# Stepwise mutation of a minibinder against a Bacillales helicase

The target is a superfamily I DNA and RNA helicase from Bacillales.

Target sequence: MLWNKVVPREMEGELIAPQSTKRKGPEPEIIKVESFAKEMDMVVNKILQHHQEMKVPFSEILILYRVKCTHQLGVIDTIKFTLDRYQLPYDRISENNESKRTFKRKENWIKISTIDSSKGLNFQAVFIVNVDSMPFPLKEDKEREVSLLYIAMTRAKEHLFLSYSGISEFTQYFDEYQKKGRWKKSM

Starting binder: DDDDDDEDDEELEELLEELAEVFGGHDPPYLDFFVKFALNYLGKEKAKKVFKEAIKELKKELEEKKQ

Co-folded model of the target and the binder:
Amino acid sequence: MLWNKVVPREMEGELIAPQSTKRKGPEPEIIKVESFAKEMDMVVNKILQHHQEMKVPFSEILILYRVKCTHQLGVIDTIKFTLDRYQLPYDRISENNESKRTFKRKENWIKISTIDSSKGLNFQAVFIVNVDSMPFPLKEDKEREVSLLYIAMTRAKEHLFLSYSGISEFTQYFDEYQKKGRWKKSM
Amino acid sequence: DDDDDDEDDEELEELLEELAEVFGGHDPPYLDFFVKFALNYLGKEKAKKVFKEAIKELKKELEEKKQ
């Protein structure tokens, strides 16, 4: 499993042991769906499951997205439309005073936000949707896009979901990661 | 034939240790997944930049929570 491992080559003396992290933690649930509309239906059903079965309050549920829209997809509009269709209460986090965000968070409403607007906040369950919009096609900003994914992932206290319906450099990695995790049983 | 790309990278090992400790002081969630993704996608040198910024940003968040 050791693709990220900085391992000393066999060099005659094992003079310095590697100091890479050896810790293992939970992995996000990664879900590919056929279209963004179907992805959002799946996400809302998982939200309902967590709320109804695991008693996660809506105020501890966060939906994160990278961009409001792409050329052919109204991301935020689709999120809002799906939540409205299921009659679920939600509030959009904005770049306001932290105390005002904390105050609004006490309401039992699902929170939706861009990744940037979520900084400093933490939620029991975090759904990062439309991950195929990452890396967002700005020139040469791959490092920033990876940093944004880190920010999004660190918002989750207990449950983290990544979902997508299309292909991007990020989702190509996630597709391969999923393959490794599944094939061991079919051997 | 080259034996030095892994052993010369003590900086990476130190960054990974610091990142792990900053994520929550104990076993932070999702760290292993993030580190693997970043190294694979960016390569080692660019991933180091991301790890440095992540450490700085998380420390800032922790200081703000202490108020």

All structures and effects on binding described here were computed, so they are informed guesses rather than measurements.

## Step 1: Glu13→Tyr and Glu17→Ser

In the binder's first helix, Glu13 grazed target Val6, while Glu17 had no steady partner. The mutant came out level with the starting design in the prediction. Tyr13 reached target Met11 and Ser17 stayed free, suggesting that this part of the helix mattered little. The starting design remained the running best.

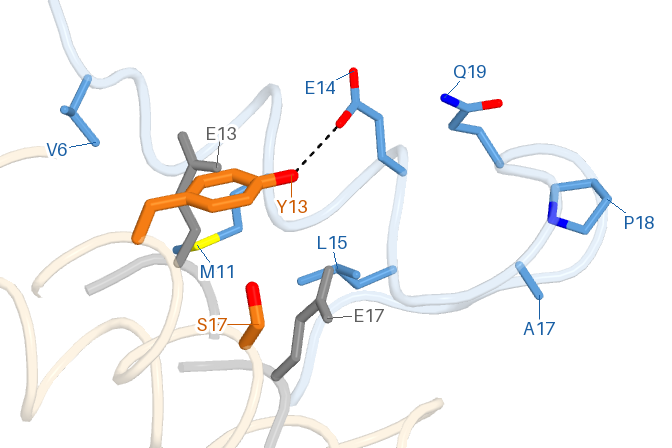
Glu13→Tyr and Glu17→Ser near target Val6 and Met11, with old side chains gray, new ones orange and target residues blue. These views use one predicted model apiece and draw its polar contacts as dashes; some don't hold up in repeat predictions, and the text doesn't count them.

## Step 2: Phe23→Met and Pro29→Ala

Binder loop residue Phe23 rested on target Tyr150 and Thr154, and Pro29, in the second helix, met target Pro26. The modelled interface was no better or worse. Met23 only brushed the old partners, and Ala29 moved to target Glu27. Neither original ring seemed essential, but the mutations were not kept.

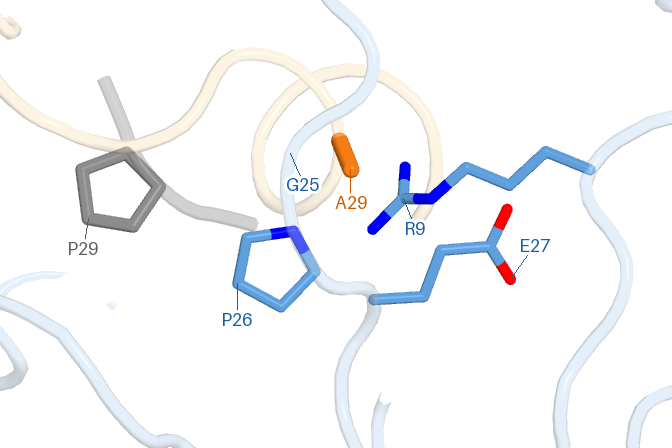
Pro29→Ala beside target Pro26 and Glu27, with the old binder laid onto the new pose.

## Step 3: Pro29→Ser and Glu45→Lys

Binder Pro29 lay against target Pro26, whereas Glu45, in the third helix, made no lasting contact. The pair scored about even with the running best and was dropped. Ser29 touched target Glu27, as alanine had. Lys45 found no partner, probably explaining why the charge reversal went unnoticed.

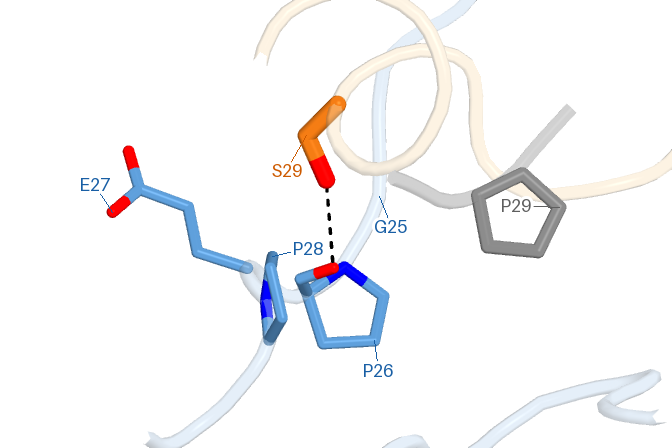
Pro29→Ser near target Pro26 and Glu27, with the old binder superposed on the new pose.

## Step 4: Tyr30→Arg and Val50→Ala

Tyr30, in the binder's second helix, covered target Pro26, Glu27, Pro28 and Met153 and hydrogen-bonded to the Leu160 backbone. Binder Val50, in the third helix, touched target Glu143. The modelled interface improved, and this design became the running best.

Arg30 lay along target Pro26, Met153 and Leu160 and hydrogen-bonded to the backbone of Met153 and Ala156. Arginine suits such a site, with a greasy stem and a tip that donates to carbonyls. Ala50 touched target Val146 as well as Glu143, perhaps because a smaller side chain let the helix settle closer. Either mutation could have supplied the gain.

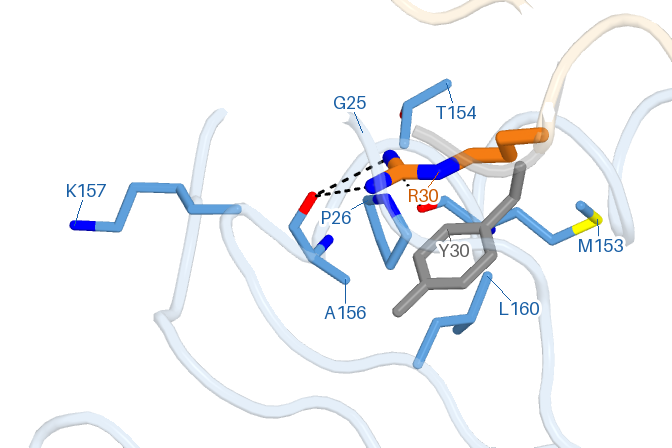
Tyr30→Arg among target Pro26, Met153, Ala156 and Leu160, with the old binder laid onto the new pose.

## Step 5: Asp27→Glu and Ala38→Ile

Asp27, in the binder's loop, sat against target Gly25, and Ala38, in the second helix, just reached target Val146. The predicted loss was large. Glu27 of the binder merely skimmed target Lys24. Ile38 pressed on target Val146, while binder Phe37 lost that residue and Phe33 lost target Leu162. The extra bulk may have dislodged the aromatic face, though the loop mutation could also have contributed.

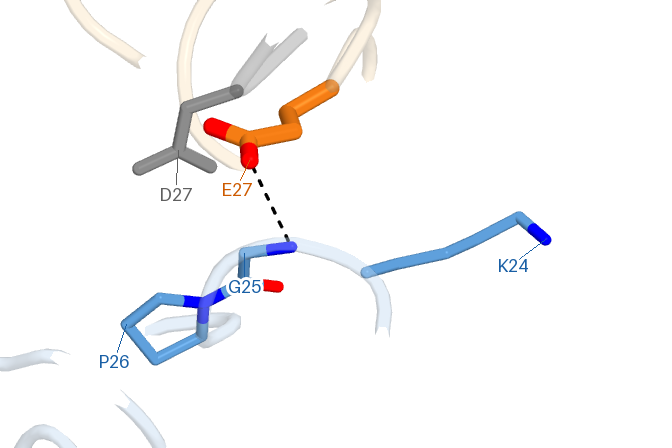
Asp27→Glu beside target Lys24, Gly25 and Pro26.

## Step 6: Lys49→Asn and Glu57→Val

On the binder's third helix, Lys49 touched target Glu143, and Glu57 formed a salt bridge with target Lys119 while leaning on Ile151. The prediction hardly moved, and the running best stood. Asn49 hydrogen-bonded to Glu143, and Val57 kept Ile151 without the salt bridge. That charge pair was either dispensable or offset by new binder contacts with target Ser147.

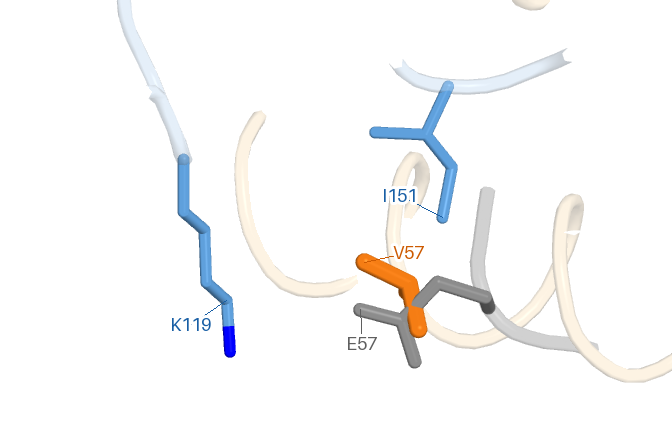
Glu57→Val next to target Lys119 and Ile151.

## Step 7: Lys60→Asp and Glu61→Asn

Farther along that helix, Lys60 sat near the like-charged target Lys119. Binder Glu61 hydrogen-bonded to the target's Gly120 backbone and formed a salt bridge with Arg155. The mutant came out behind in the prediction. Asp60 found no steady partner, and Asn61 touched only Lys119. The shorter, neutral side chain had given up both polar links, a plausible cost that removing the repulsion did not repay.

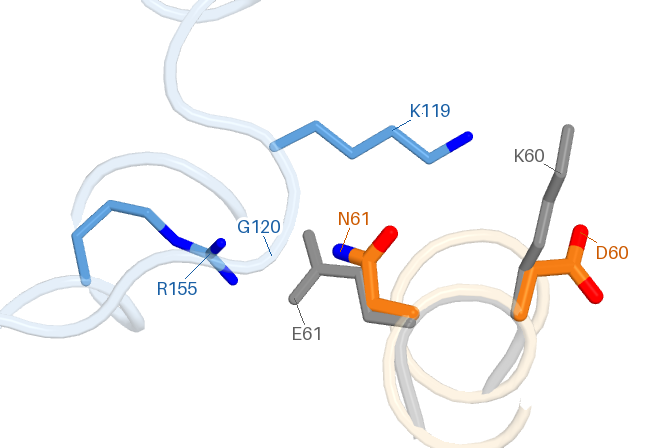
Glu61→Asn and Lys60→Asp near target Lys119, Gly120 and Arg155, with the old binder superposed on the new pose.

## Step 8: His26→Asp and Ala54→His

Binder loop residue His26 lightly touched target Thr21, Arg23 and Gly25, and Ala54, in the third helix, faced target Ser147. This design was predicted to bind much more weakly. Asp26 met target Lys22, and His54 lay against Ser147 and Tyr150. Binder Lys49 and Ala50 lost their hold on the target, suggesting that the imidazole wedged the helices apart, although its effect was not isolated.

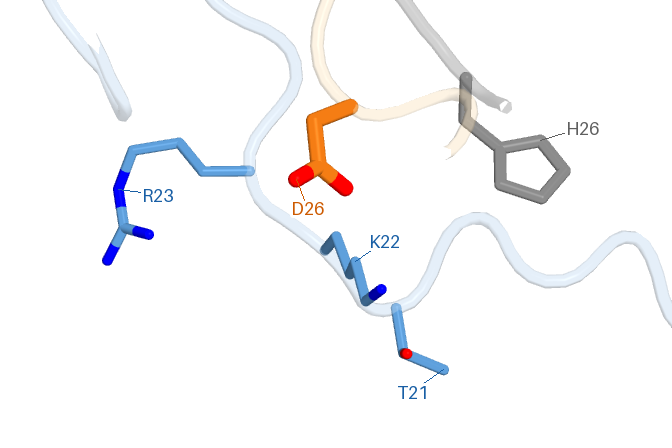
His26→Asp near target Thr21, Lys22 and Arg23.

## Step 9: Phe23→Leu and Glu61→Arg

In the running best, binder Phe23 touched target Thr154, while Glu61 linked target Gly120 and Arg155. There was no clear predicted gain or loss, and the pair was not kept. Leu23 retained Thr154. Arg61 sat near the like-charged Arg155 but hydrogen-bonded to target Ser118 and the backbone of Ile115 and Lys119. Those bonds probably compensated, so reach and hydrogen bonding may matter more here than charge.

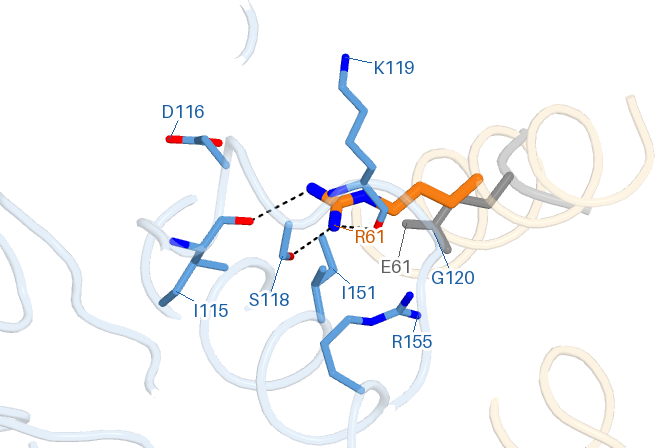
Glu61→Arg among target Ile115, Ser118, Lys119 and Arg155.

## Step 10: Arg30→His and Tyr41→Val

Binder Arg30 bonded to the backbone of target Met153 and Ala156. Tyr41, on the same helix, covered target Lys142, Val146 and Phe170 and hydrogen-bonded to Glu169. The mutant scored alongside the running best without replacing it. His30 kept target Met153 and Leu160 and bonded to the Pro26 backbone instead, while Val41 met Phe170 and Tyr173. Both apparently found adequate substitute contacts.

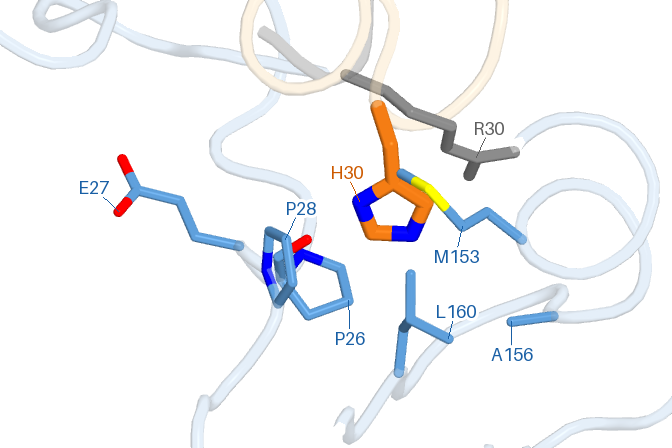
Arg30→His near target Pro26, Met153 and Leu160, with the old binder laid onto the new pose.

## Step 11: Arg30→His and Glu53→Asp

Binder Arg30 again started from its bonds to the target backbone. Glu53, in the third helix, touched target Arg144 and lay near the like-charged Asp141. The modelled interface held steady, and the running best was unchanged. His30 once more bonded to target Pro26, supporting histidine as a workable donor. Asp53 formed a salt bridge with Arg144 and a hydrogen bond with Ser147, without evident net benefit.

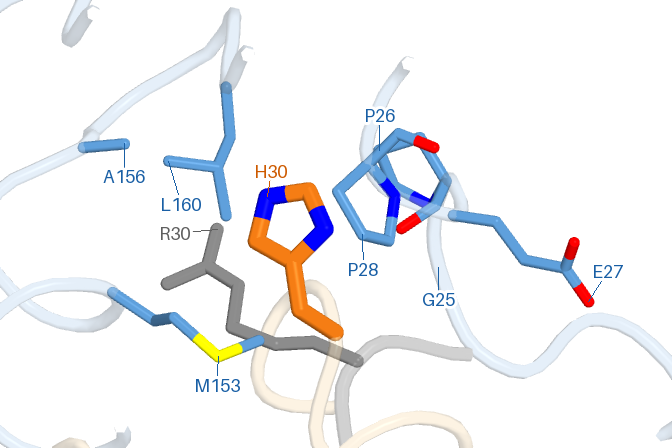
Arg30→His among target Pro26, Pro28, Met153 and Leu160.

## Step 12: Arg30→Val and Ala54→Gln

Binder Arg30 spanned target Pro26, Met153 and Leu160, and Ala54 rested on target Ser147. The modelled interface deteriorated sharply. Val30, unable to donate a side-chain hydrogen bond, touched only Met153. Gln54 bonded to Ser147 and met Tyr150, but binder Leu19 lost Tyr150 and Ala50 lost target Glu143. Both a lost anchor at 30 and crowding at 54 were plausible causes.

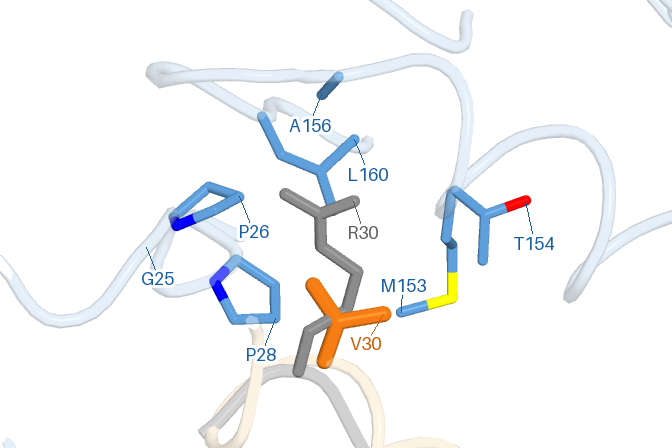
Arg30→Val near target Pro26, Met153, Ala156 and Leu160.

## Step 13: Phe34→Tyr and Phe37→Arg

In the binder's second helix, Phe34 contacted target Val146, Tyr150 and Met153, and Phe37 nestled among Val146, Leu149, Phe170, Tyr173 and Phe174. The result was a predicted loss. Tyr34 kept its partners and added a hydrogen bond to the Val146 backbone. Arg37 bonded to the target's Glu169 backbone but retained only Tyr173 from the pocket. Leaving that hydrophobic site unfilled was the likelier cause.

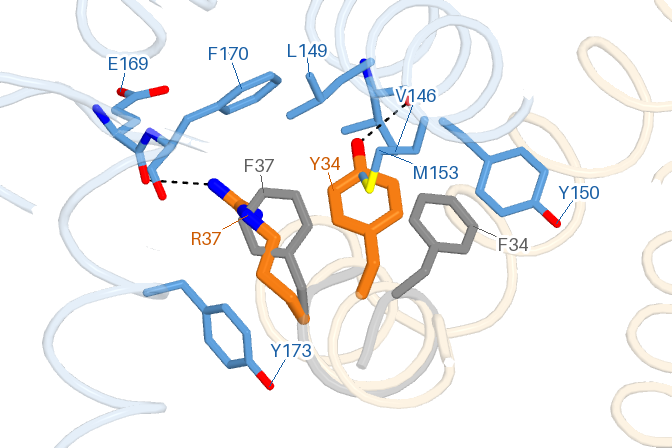
Phe37→Arg and Phe34→Tyr against target Val146, Leu149, Tyr150, Phe170 and Tyr173.

## Step 14: Pro29→Lys and Tyr41→Trp

Binder Pro29 touched target Glu27, and Tyr41 lay across target Lys142, Val146 and Phe170, hydrogen-bonding to Glu169. The mutant scored below the running best. Lys29 gained a salt bridge with Glu27, and Trp41 reached target Pro135 but lost the Glu169 bond. Valine had also lacked that bond without a net penalty, so the contacts did not readily explain this result.

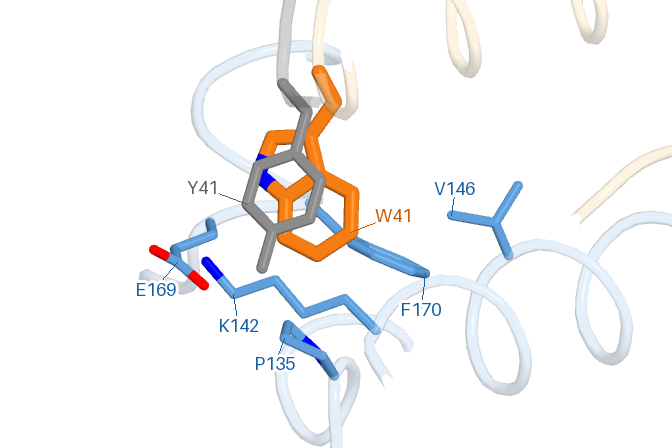
Tyr41→Trp among target Pro135, Lys142, Val146, Glu169 and Phe170.

## Step 15: Ala50→Leu and Ala54→Thr

These alanines lay a turn apart on the binder's third helix, Ala50 against target Glu143 and Val146, and Ala54 against Ser147. The design came out far behind in the prediction. Leu50 traded Glu143 for Ser147, Thr54 moved to target Tyr150, and binder Leu19 and Glu57 lost target Tyr150 and Ile151, respectively. As with histidine and glutamine at 54, larger side chains probably prevented close helix packing.

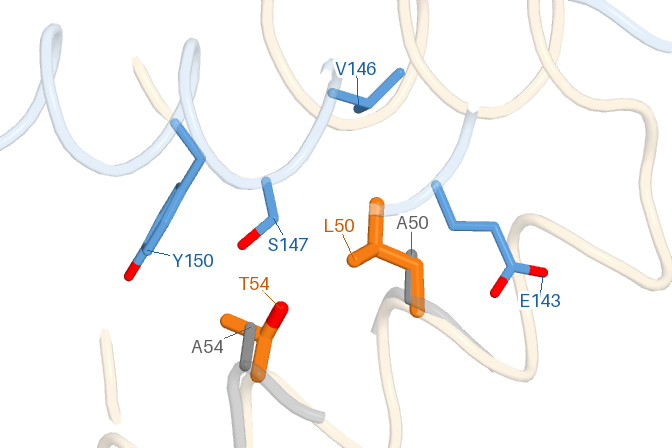
Ala50→Leu and Ala54→Thr facing target Glu143, Val146, Ser147 and Tyr150, with the old binder superposed on the new pose.

## Step 16: His26→Ile and Asp27→Ser

In the binder's loop, His26 made only glancing contact with target Thr21, Arg23 and Gly25, while Asp27 rested on Gly25. The mutant was predicted to bind more tightly and became the running best.

Ile26 lay on target Tyr150 and Met153, extending the hydrophobic patch used by binder Phe34. Ser27 touched target Lys24 and hydrogen-bonded to the Gly25 backbone. The binder's own Gly25 and Arg30 gained bonds to target Arg23 and Pro26, respectively, although Arg30 released Ala156. Added burial and a better-secured loop probably both helped, but their shares could not be separated.

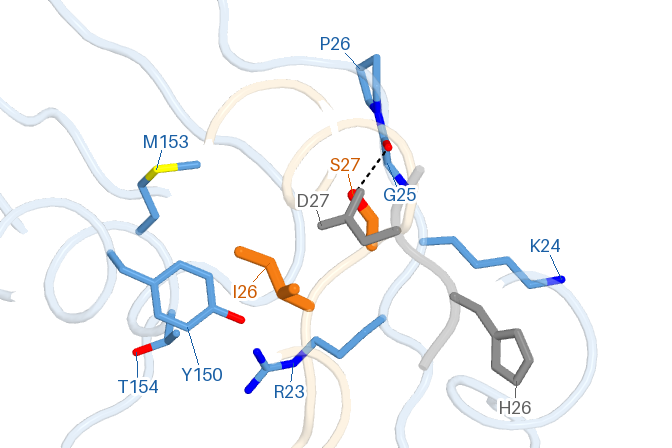
Asp27→Ser and His26→Ile beside target Lys24, Gly25, Tyr150 and Met153.

## Step 17: Pro29→Ser and Lys46→Arg

Binder Pro29 now touched target Pro26 and Glu27, and Lys46, in the third helix, met target Glu143. Predicted binding was essentially unchanged, and neither mutation was kept. Ser29 preserved both contacts, while Arg46 added a salt bridge with Glu143, perhaps too exposed to contribute much.

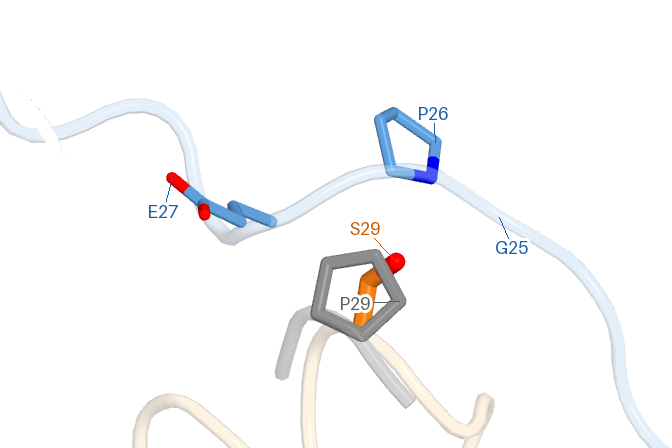
Pro29→Ser beside target Gly25, Pro26 and Glu27.

## What this target wants from a binder

The best design came from step 16 and carried His26→Ile, Asp27→Ser, Tyr30→Arg and Val50→Ala. It scored far above the starting design, with a confidently predicted interface.

Final binder: DDDDDDEDDEELEELLEELAEVFGGISPPRLDFFVKFALNYLGKEKAKKAFKEAIKELKKELEEKKQ

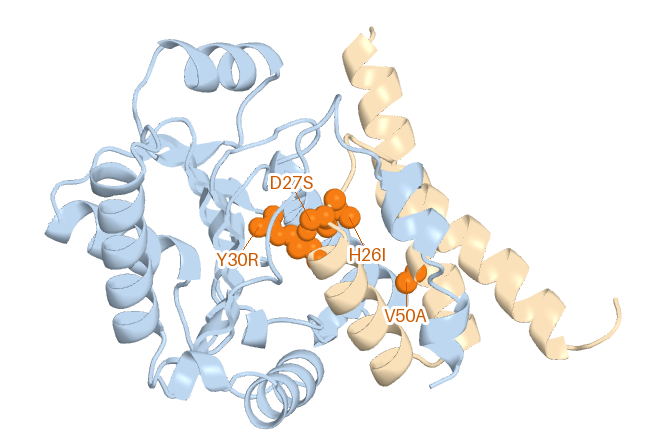
The final complex, with the target pale blue, the binder pale orange and side chains that differ from the start as orange spheres.

The predictions favored an aromatic core of binder Phe33, Phe34 and Phe37 against the target's hydrophobic surface around Val146, Tyr150, Met153, Phe170 and Phe174, though Phe33 was never varied. Beside it, they favored hydrophobic Ile26 with small, polar Ser27, and a hydrogen-bond donor such as arginine or histidine at binder position 30 to reach the target backbone.

Alanine was preferred at binder positions 50 and 54, facing the target helix around Ser147, and a long polar side chain at 61, near target Gly120. Binder position 23 tolerated other hydrophobic residues, and 29 accepted small ones.

Since all mutations came in pairs, these preferences remain inferences. The predictions argued against bulk at binder positions 38, 50 and 54, a charge in the Phe37 pocket, and adding peripheral salt bridges in the expectation that they alone would strengthen binding.